Fitting a helical minibinder to a UPF0102 protein

A binder to this site on Spiaf_1220, a UPF0102 protein from Spirochaetaceae, had to cover a mixed surface. Leucine, valine and alanine side chains lay among arginines, lysine and the exposed backbone of loops. The chemical problem was to shield the nonpolar parts from water without stranding the polar ones.

The target sequence was: MTEPEAAAARGRWGEIAATGYLQSCGHRILQNNYKRRTGEVDIISMDGDVIVCTEVKTWFGAGSDDLSRAVSPAKQRRICKTAAVFLLENPRYAGCGVRFDIILIGKDTGISHFSDAFQGAG

The 68-residue starting binder was: MSREERDRRRRRRISRKLLALVESGPMDDDLIDEILEAIAKLDPDDPEERAMIEVARFVLRVVRRARQ

Predicted complex (target, then binder):
Amino acid sequence: MTEPEAAAARGRWGEIAATGYLQSCGHRILQNNYKRRTGEVDIISMDGDVIVCTEVKTWFGAGSDDLSRAVSPAKQRRICKTAAVFLLENPRYAGCGVRFDIILIGKDTGISHFSDAFQGAG
Amino acid sequence: MSREERDRRRRRRISRKLLALVESGPMDDDLIDEILEAIAKLDPDDPEERAMIEVARFVLRVVRRARQ
Repeated sequence: MTEPEAAAARGRWGEIAATGYLQSCGHRILQNNYKRRTGEVDIISMDGDVIVCTEVKTWFGAGSDDLSRAVSPAKQRRICKTAAVFLLENPRYAGCGVRFDIILIGKDTGISHFSDAFQGAG
Repeated sequence: MSREERDRRRRRRISRKLLALVESGPMDDDLIDEILEAIAKLDPDDPEERAMIEVARFVLRVVRRARQ
């Protein structure tokens, strides 16, 4: 397996694990790998009446302030724009709240879920 | 044309403007003004129009944050 193939497999595994984790928390999964010109959102789910857009990071390094480098401001903007496209394309969710989560999956540390990790609007 | 058809056409127009704004690279102040004028005409007591106002507000906040 080439290095790019190994990285892709780790990403797929992480998204599957994060999806299962969110389902175990009571989320209803709406979309996986939602891609538009504006960017992509790894998982879109419902937590009650809240649309949750989750970014998944796999094999994230240990011993650092993970959120400060996990999702850059530019990536946050792309995720927020893509969430906006999702709402425009799916008007039945227009009355829902919107939240942005991060799930970190460590090689040795398991799953860390950071709810409301960044704001869609400042 | 029926009221329902007119309302659906108006909402579609607003959605197209919002989509264009989100997909544009540079901030388009003229388009923002058009959207603000359009949502100002919506009835906040009508559940469907209130939902459109809330989506429009979310989109505008996202675009403004990206400008910063």

The binder presented its first and third helices to the site. Every structure here was computed, and every gain, loss or lack of change was an estimate rather than a measurement. Each candidate was made from, and compared with, the best design so far, called the incumbent. Mutations always refer to the binder, and the residues they touched belong to the target.

The first candidate combined S15Q, F58Y and R65A. S15 had grazed the target's L88, F58 had rested on A84, L87, V98 and F100, and R65 had touched A121 and hydrogen-bonded to the backbone of Q119. The modelled interaction got stronger, and all three mutations were kept. Q15 reached the backbone of L88 with a hydrogen bond, Y58 held the same patch except F100, and A65 made no steady contact. The longer reach of glutamine may have helped, although its share could not be separated.

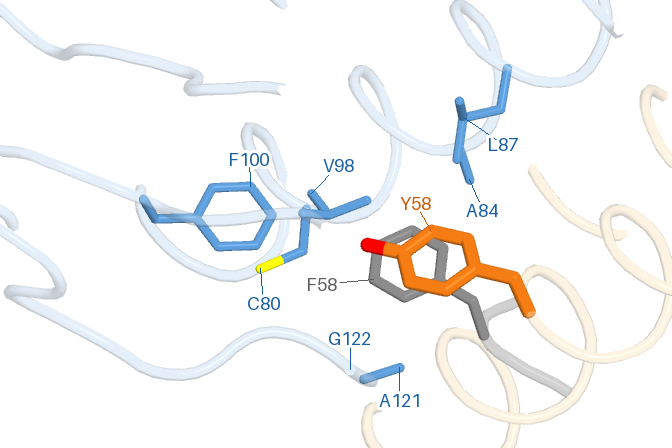
F58Y near the target's A84, L87, V98 and F100, with the old side chain gray, the new one orange and target residues blue. In every panel, a dashed line is a polar contact in that particular model; the text follows the consensus of the predictions, so the two can differ.

Next came E23R, A51N, Y58T and R61N. E23 had lain against R37 and Y58 on the nonpolar patch, while A51 had just reached P91 and A94, and R61 just A121. The modelled interaction became much weaker. R23 put a positive charge beside R37, T58 retained only L87, N51 met A94, and N61 lost contact. Charge repulsion and the missing ring were both plausible causes.

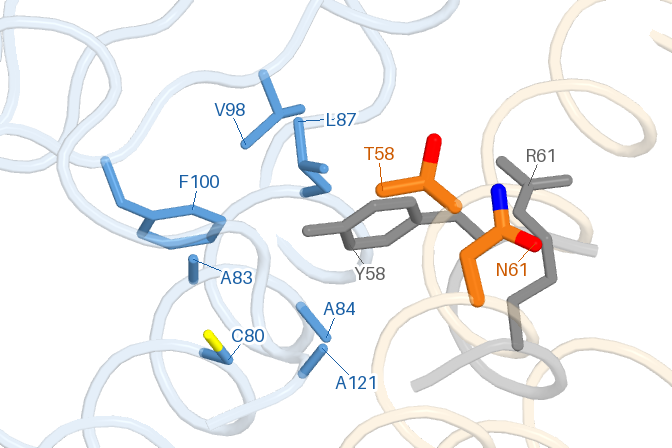
Y58T and R61N with the target's A84, L87, V98 and A121.

A66L enlarged a third-helix residue that had only brushed R77 and K81. This strengthened the modelled interaction and gave a new incumbent. L66 packed against both residues, probably using the hydrocarbon stems that arginine and lysine carry beneath their charged tips. The binder's E54 also gained a hydrogen bond to the backbone of G95.

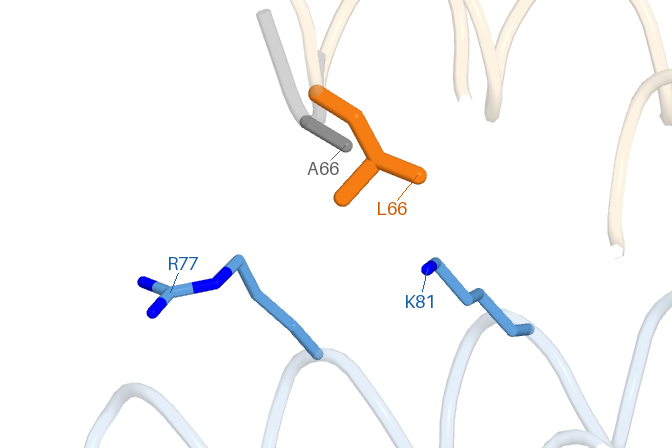
A66L beside the target's R77 and K81.

A51E, at the light contact with P91 and A94, was paired with L66A, at the contact with R77 and K81. A weaker modelled interaction resulted. E51 settled against P91 and A94, but A66 scarcely reached its partners. Undoing the leucine's packing was the likely cost.

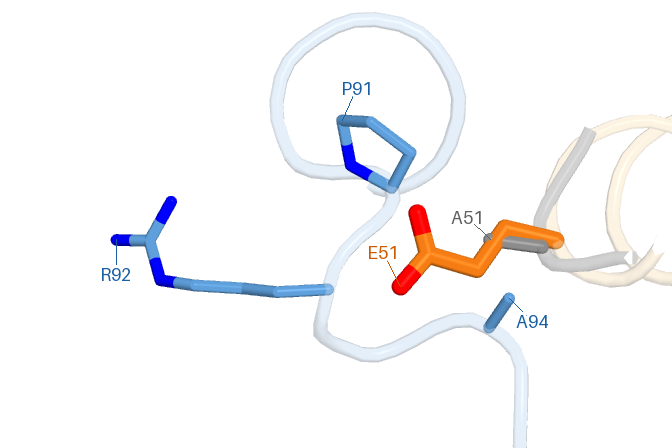
A51E near the target's P91, R92 and A94.

V55A shortened a side chain that had packed against L87, L88 and A94. The modelled interaction weakened. Alanine hardly touched those residues, which suggested that in this setting the lost nonpolar contact went uncompensated.

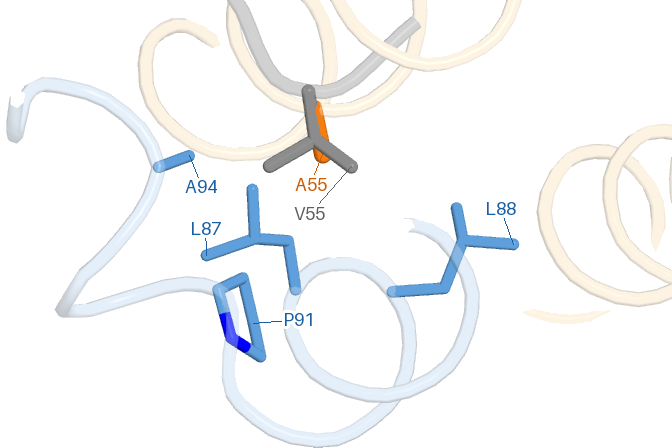
V55A facing the target's L87, L88, P91 and A94.

Q15I and A51I replaced the hydrogen-bond partner of the L88 backbone and the small residue near P91 and A94. The modelled interaction was far weaker. I51 packed on P91 and A94, but I15 only skimmed L88. An isoleucine side chain cannot form hydrogen bonds, which may have explained part of the loss.

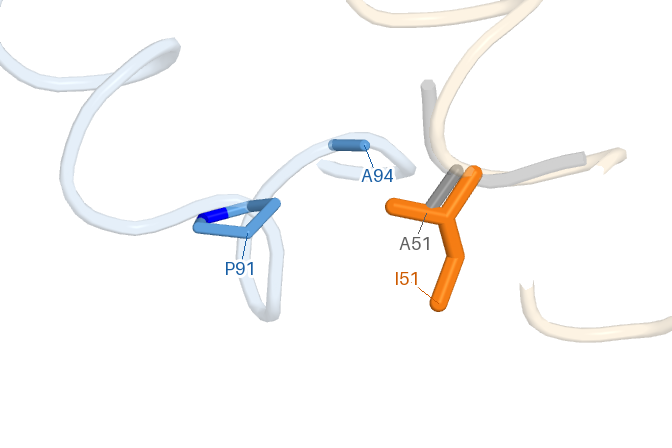
A51I against the target's P91 and A94.

In the candidate carrying E54Q and Y58W, the glutamate had bonded to the backbone of G95, and the tyrosine had covered A84, L87, V98 and A121. The modelled interaction weakened sharply. Q54 traded the hydrogen bond for contact with A94, while W58 spread to A83 and F100 and left A121. The larger ring may have fitted poorly despite touching more of the target.

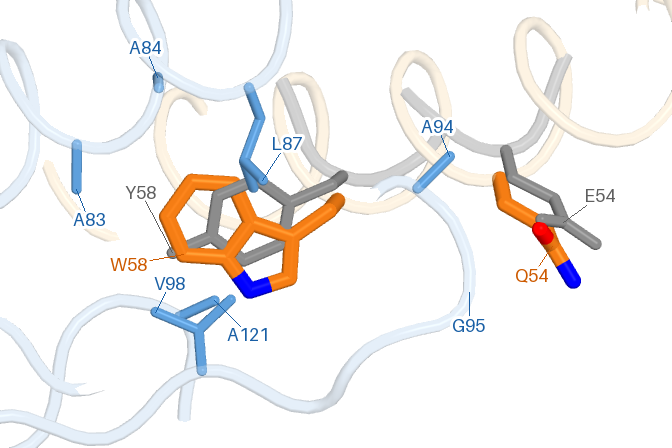
Y58W and E54Q with the target's A84, L87, A94, G95 and V98.

L18F altered a first-helix leucine that had rested on L88. The modelled interaction became much weaker, and no reliable arrangement of the complex emerged. With no contacts to inspect, crowding by the rigid ring could only be suspected.

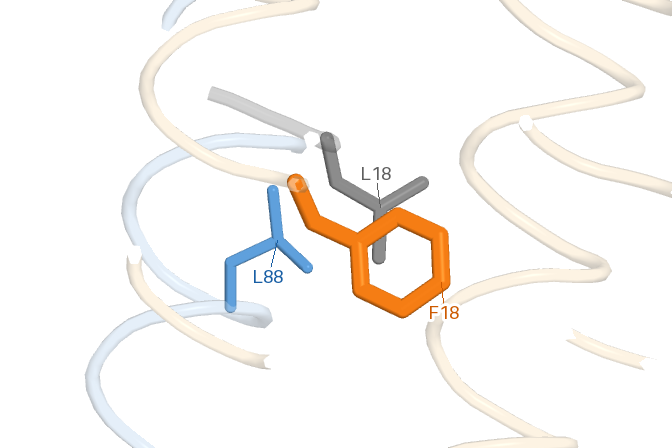
L18F next to the target's L88.

Another candidate joined D7A, L18A, A51Q and E54D. D7 had made no lasting contact, L18 had touched L88, A51 had grazed P91 and A94, and E54 had bonded to G95. The modelled interaction grew stronger, and this set passed into the incumbent. A7 stayed clear of the target, A18 still touched L88, Q51 packed on P91 and A94, and D54 on A94. Neither the leucine's bulk nor the G95 bond appeared essential, but no single mutation could be credited.

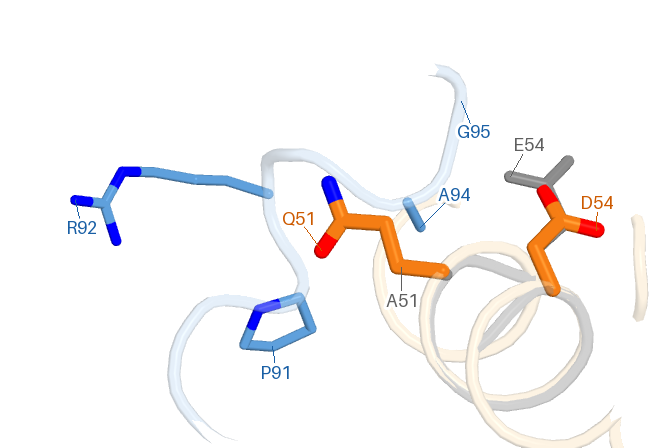
A51Q and E54D near the target's P91, R92, A94 and G95.

Q15M, L19Y and D54F changed the residues that met the L88 backbone, V85 and A94, respectively. A large drop in modelled strength followed. M15 touched L88 without the hydrogen bond, Y19 reached V85 and L88 and bonded to E89, and F54 covered A94 and G95. The lost backbone bond or the added bulk may have outweighed these new contacts.

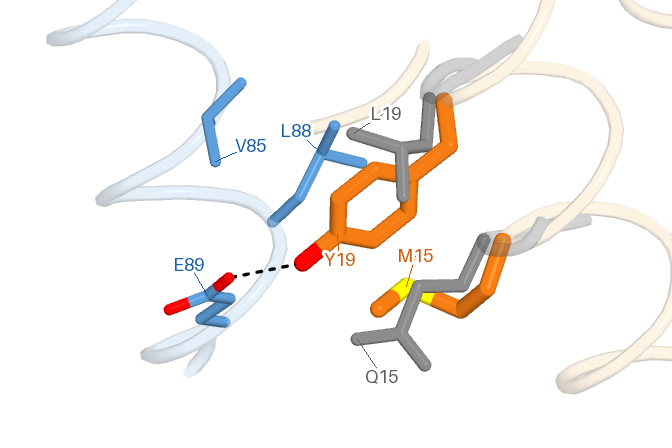
L19Y and Q15M with the target's V85, L88 and E89.

R12E reversed a charge at a position with no steady target contact. The modelled interaction was essentially unchanged, and the incumbent stood. E12 also stayed away from the target, presumably too far for its charge to matter much.

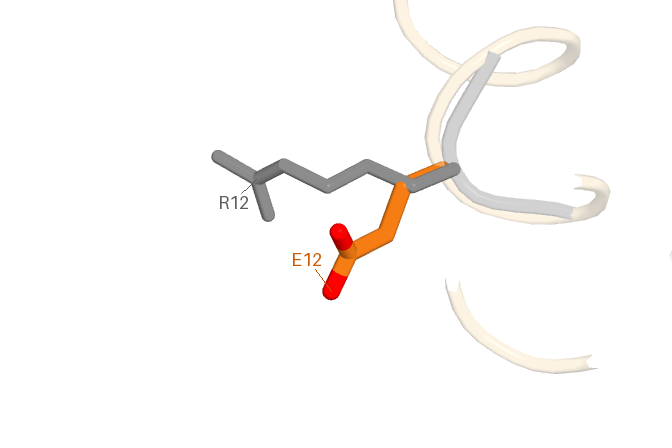
R12E, with no target residue close enough to be drawn.

L19A, V22Y, Y58H and L66N together altered the contacts with V85, K81, the patch around L87, and the R77 and K81 stems, in that order. The modelled interaction got far weaker, and the binder could not be placed with confidence. Disturbing so much nonpolar packing at once was a likely reason.

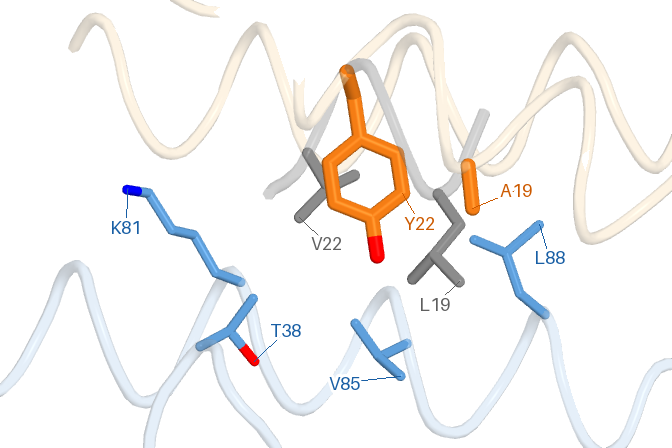
V22Y and L19A laid onto the incumbent's pose, near the target's T38, K81, V85 and L88.

D54E and V62I each added one carbon, to residues that had touched A94 and A121, respectively. The modelled interaction weakened greatly. E54 still met A94, and I62 reached G120 as well as A121. These contacts did not explain the loss, though glutamate had served in earlier incumbents, which cast some suspicion on the isoleucine.

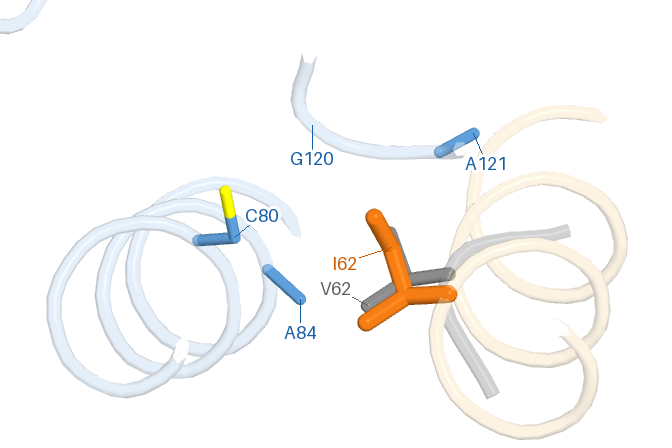
V62I among the target's C80, A84, G120 and A121.

A18K, Q51M, V59I and R61Q were tried together. A18 and V59 had both touched L88, Q51 had lain on P91 and A94, and R61 had brushed A121. The result was a much weaker modelled interaction with no dependable pose. Extra bulk and charge around L88 might have been responsible.

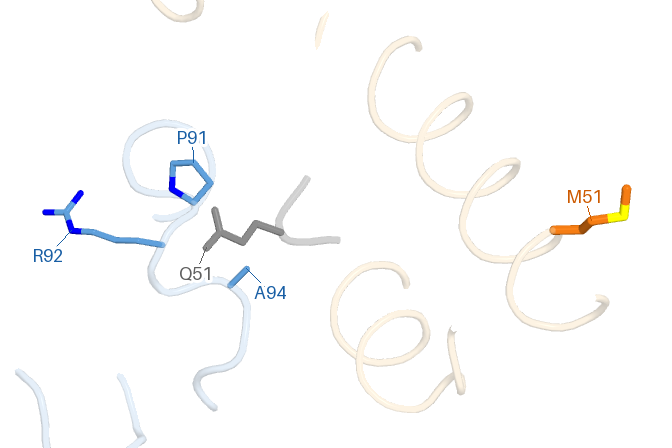
Q51M laid onto the incumbent's pose, by the target's P91, R92 and A94.

Q15M, Q51F, D54M and Y58M replaced the residues that met the L88 backbone, the loop-side pair P91 and A94, and the patch around L87. Here too the modelled interaction was far weaker, and the binder's position was uncertain. Hydrophobic character alone apparently could not substitute for the earlier shapes and polar groups.

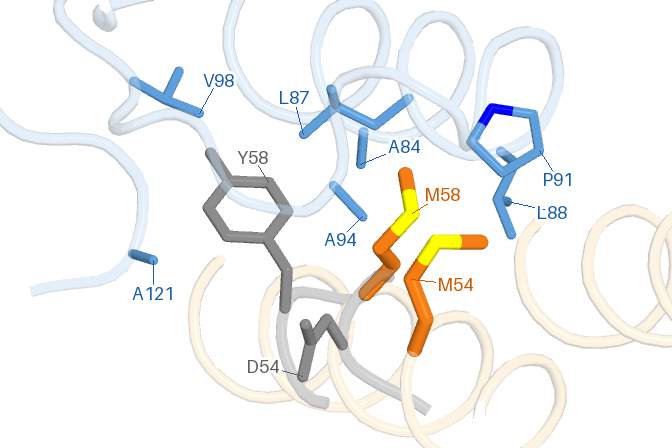
Y58M and D54M laid onto the incumbent's pose, near the target's A84, L87, A94 and V98.

V55A was then combined with L60I. V55 had packed on L87, L88, P91 and A94, whereas L60 had no steady target contact. The modelled interaction got stronger, and both mutations were carried forward. A55 kept L88, and I60 remained off the interface. The binder's Q51 shifted from A94 to R92, its E23 gained R37, and its V62 gained K81. Since V55A alone had been unfavorable earlier, L60I or the intervening mutations may have let the helices settle differently.

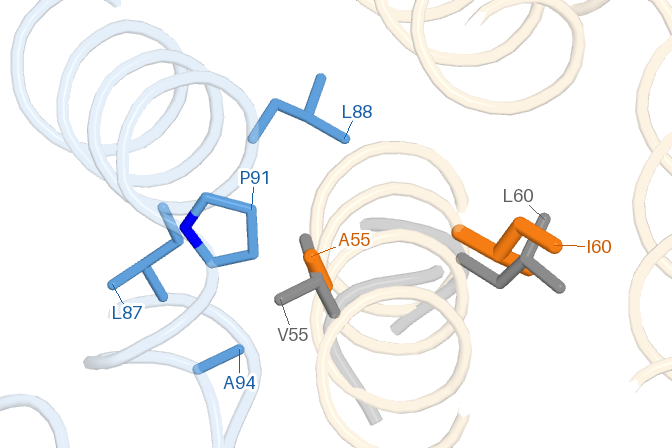
V55A and L60I with the target's L87, L88, P91 and A94.

V22Y and E23D changed first-helix neighbors that had rested on K81 and R37. The modelled interaction became far weaker. Yet Y22 touched T38, K81 and V85, and D23 formed a salt bridge with R37. The contacts looked favorable and left the result unexplained, unless the tyrosine was simply too bulky.

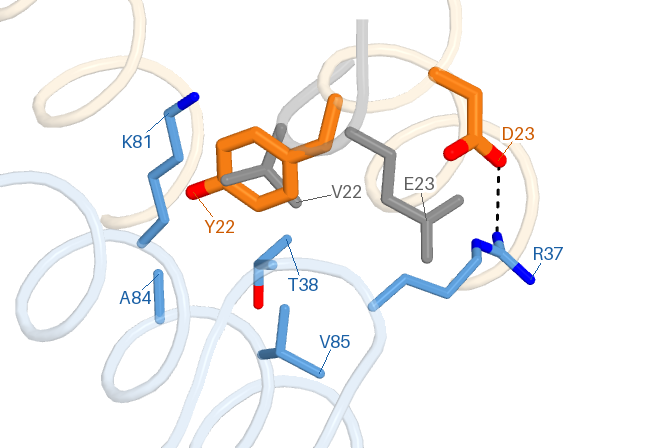
V22Y and E23D near the target's R37, T38, K81 and V85.

Y58D replaced the ring that had covered A84, L87, V98 and A121. It left the modelled interaction much weaker. D58 touched L87 and bonded to the backbone of G95, while the binder's E23, Q51 and V62 each lost a contact. A short, charged side chain probably could not shield this nonpolar patch.

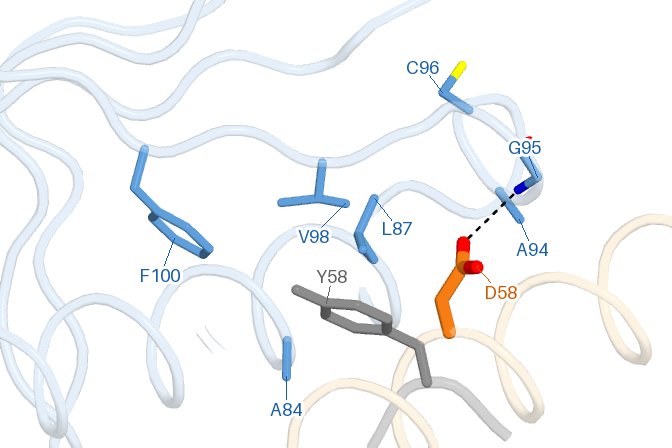
Y58D with the target's A84, L87, G95 and V98.

The best design overall was the candidate that added V55A and L60I, and its predicted interaction was far stronger than that of the starting binder, with a confidently modelled interface.

Its sequence was: MSREERARRRRRRIQRKALALVESGPMDDDLIDEILEAIAKLDPDDPEERQMIDAARYVIRVVRALRQ

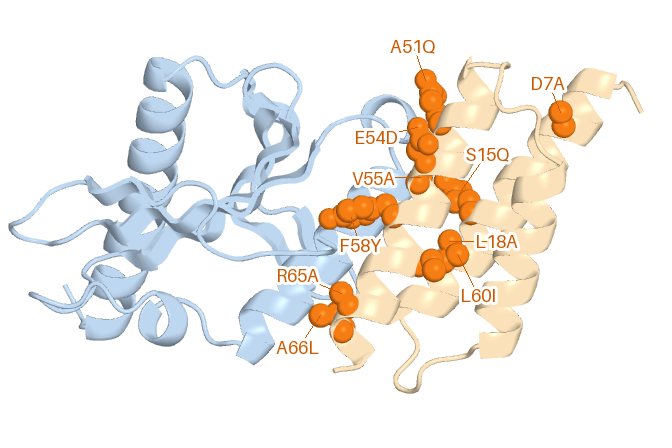
The whole final complex, with the target pale blue, the binder pale orange and side chains that differ from the start as orange spheres.

The predictions favored an aromatic ring of moderate size at binder position 58, with tyrosine covering the target's A84, L87, V98 and A121, and a leucine at 66 along the stems of R77 and K81. Compact aliphatic side chains filled in around them: A18, A55 and V59 at the target's L88, L19 at V85, and V22 and V62 at K81. The preference at 55 depended on context. At the edges, the favored design used Q15 to bond to the L88 backbone, E23 beside R37, and Q51 and D54 along the stretch from P91 to A94.

The clearest things to avoid, according to the predictions, were phenylalanine at 18 and aspartate at 58. Candidates with other replacements for Y58, nonpolar residues at 15, larger residues at 19, 22 or 62, or a positive charge facing R37 also fared poorly, though always with other mutations present. Close fit appeared to count for more than added bulk or extra contacts.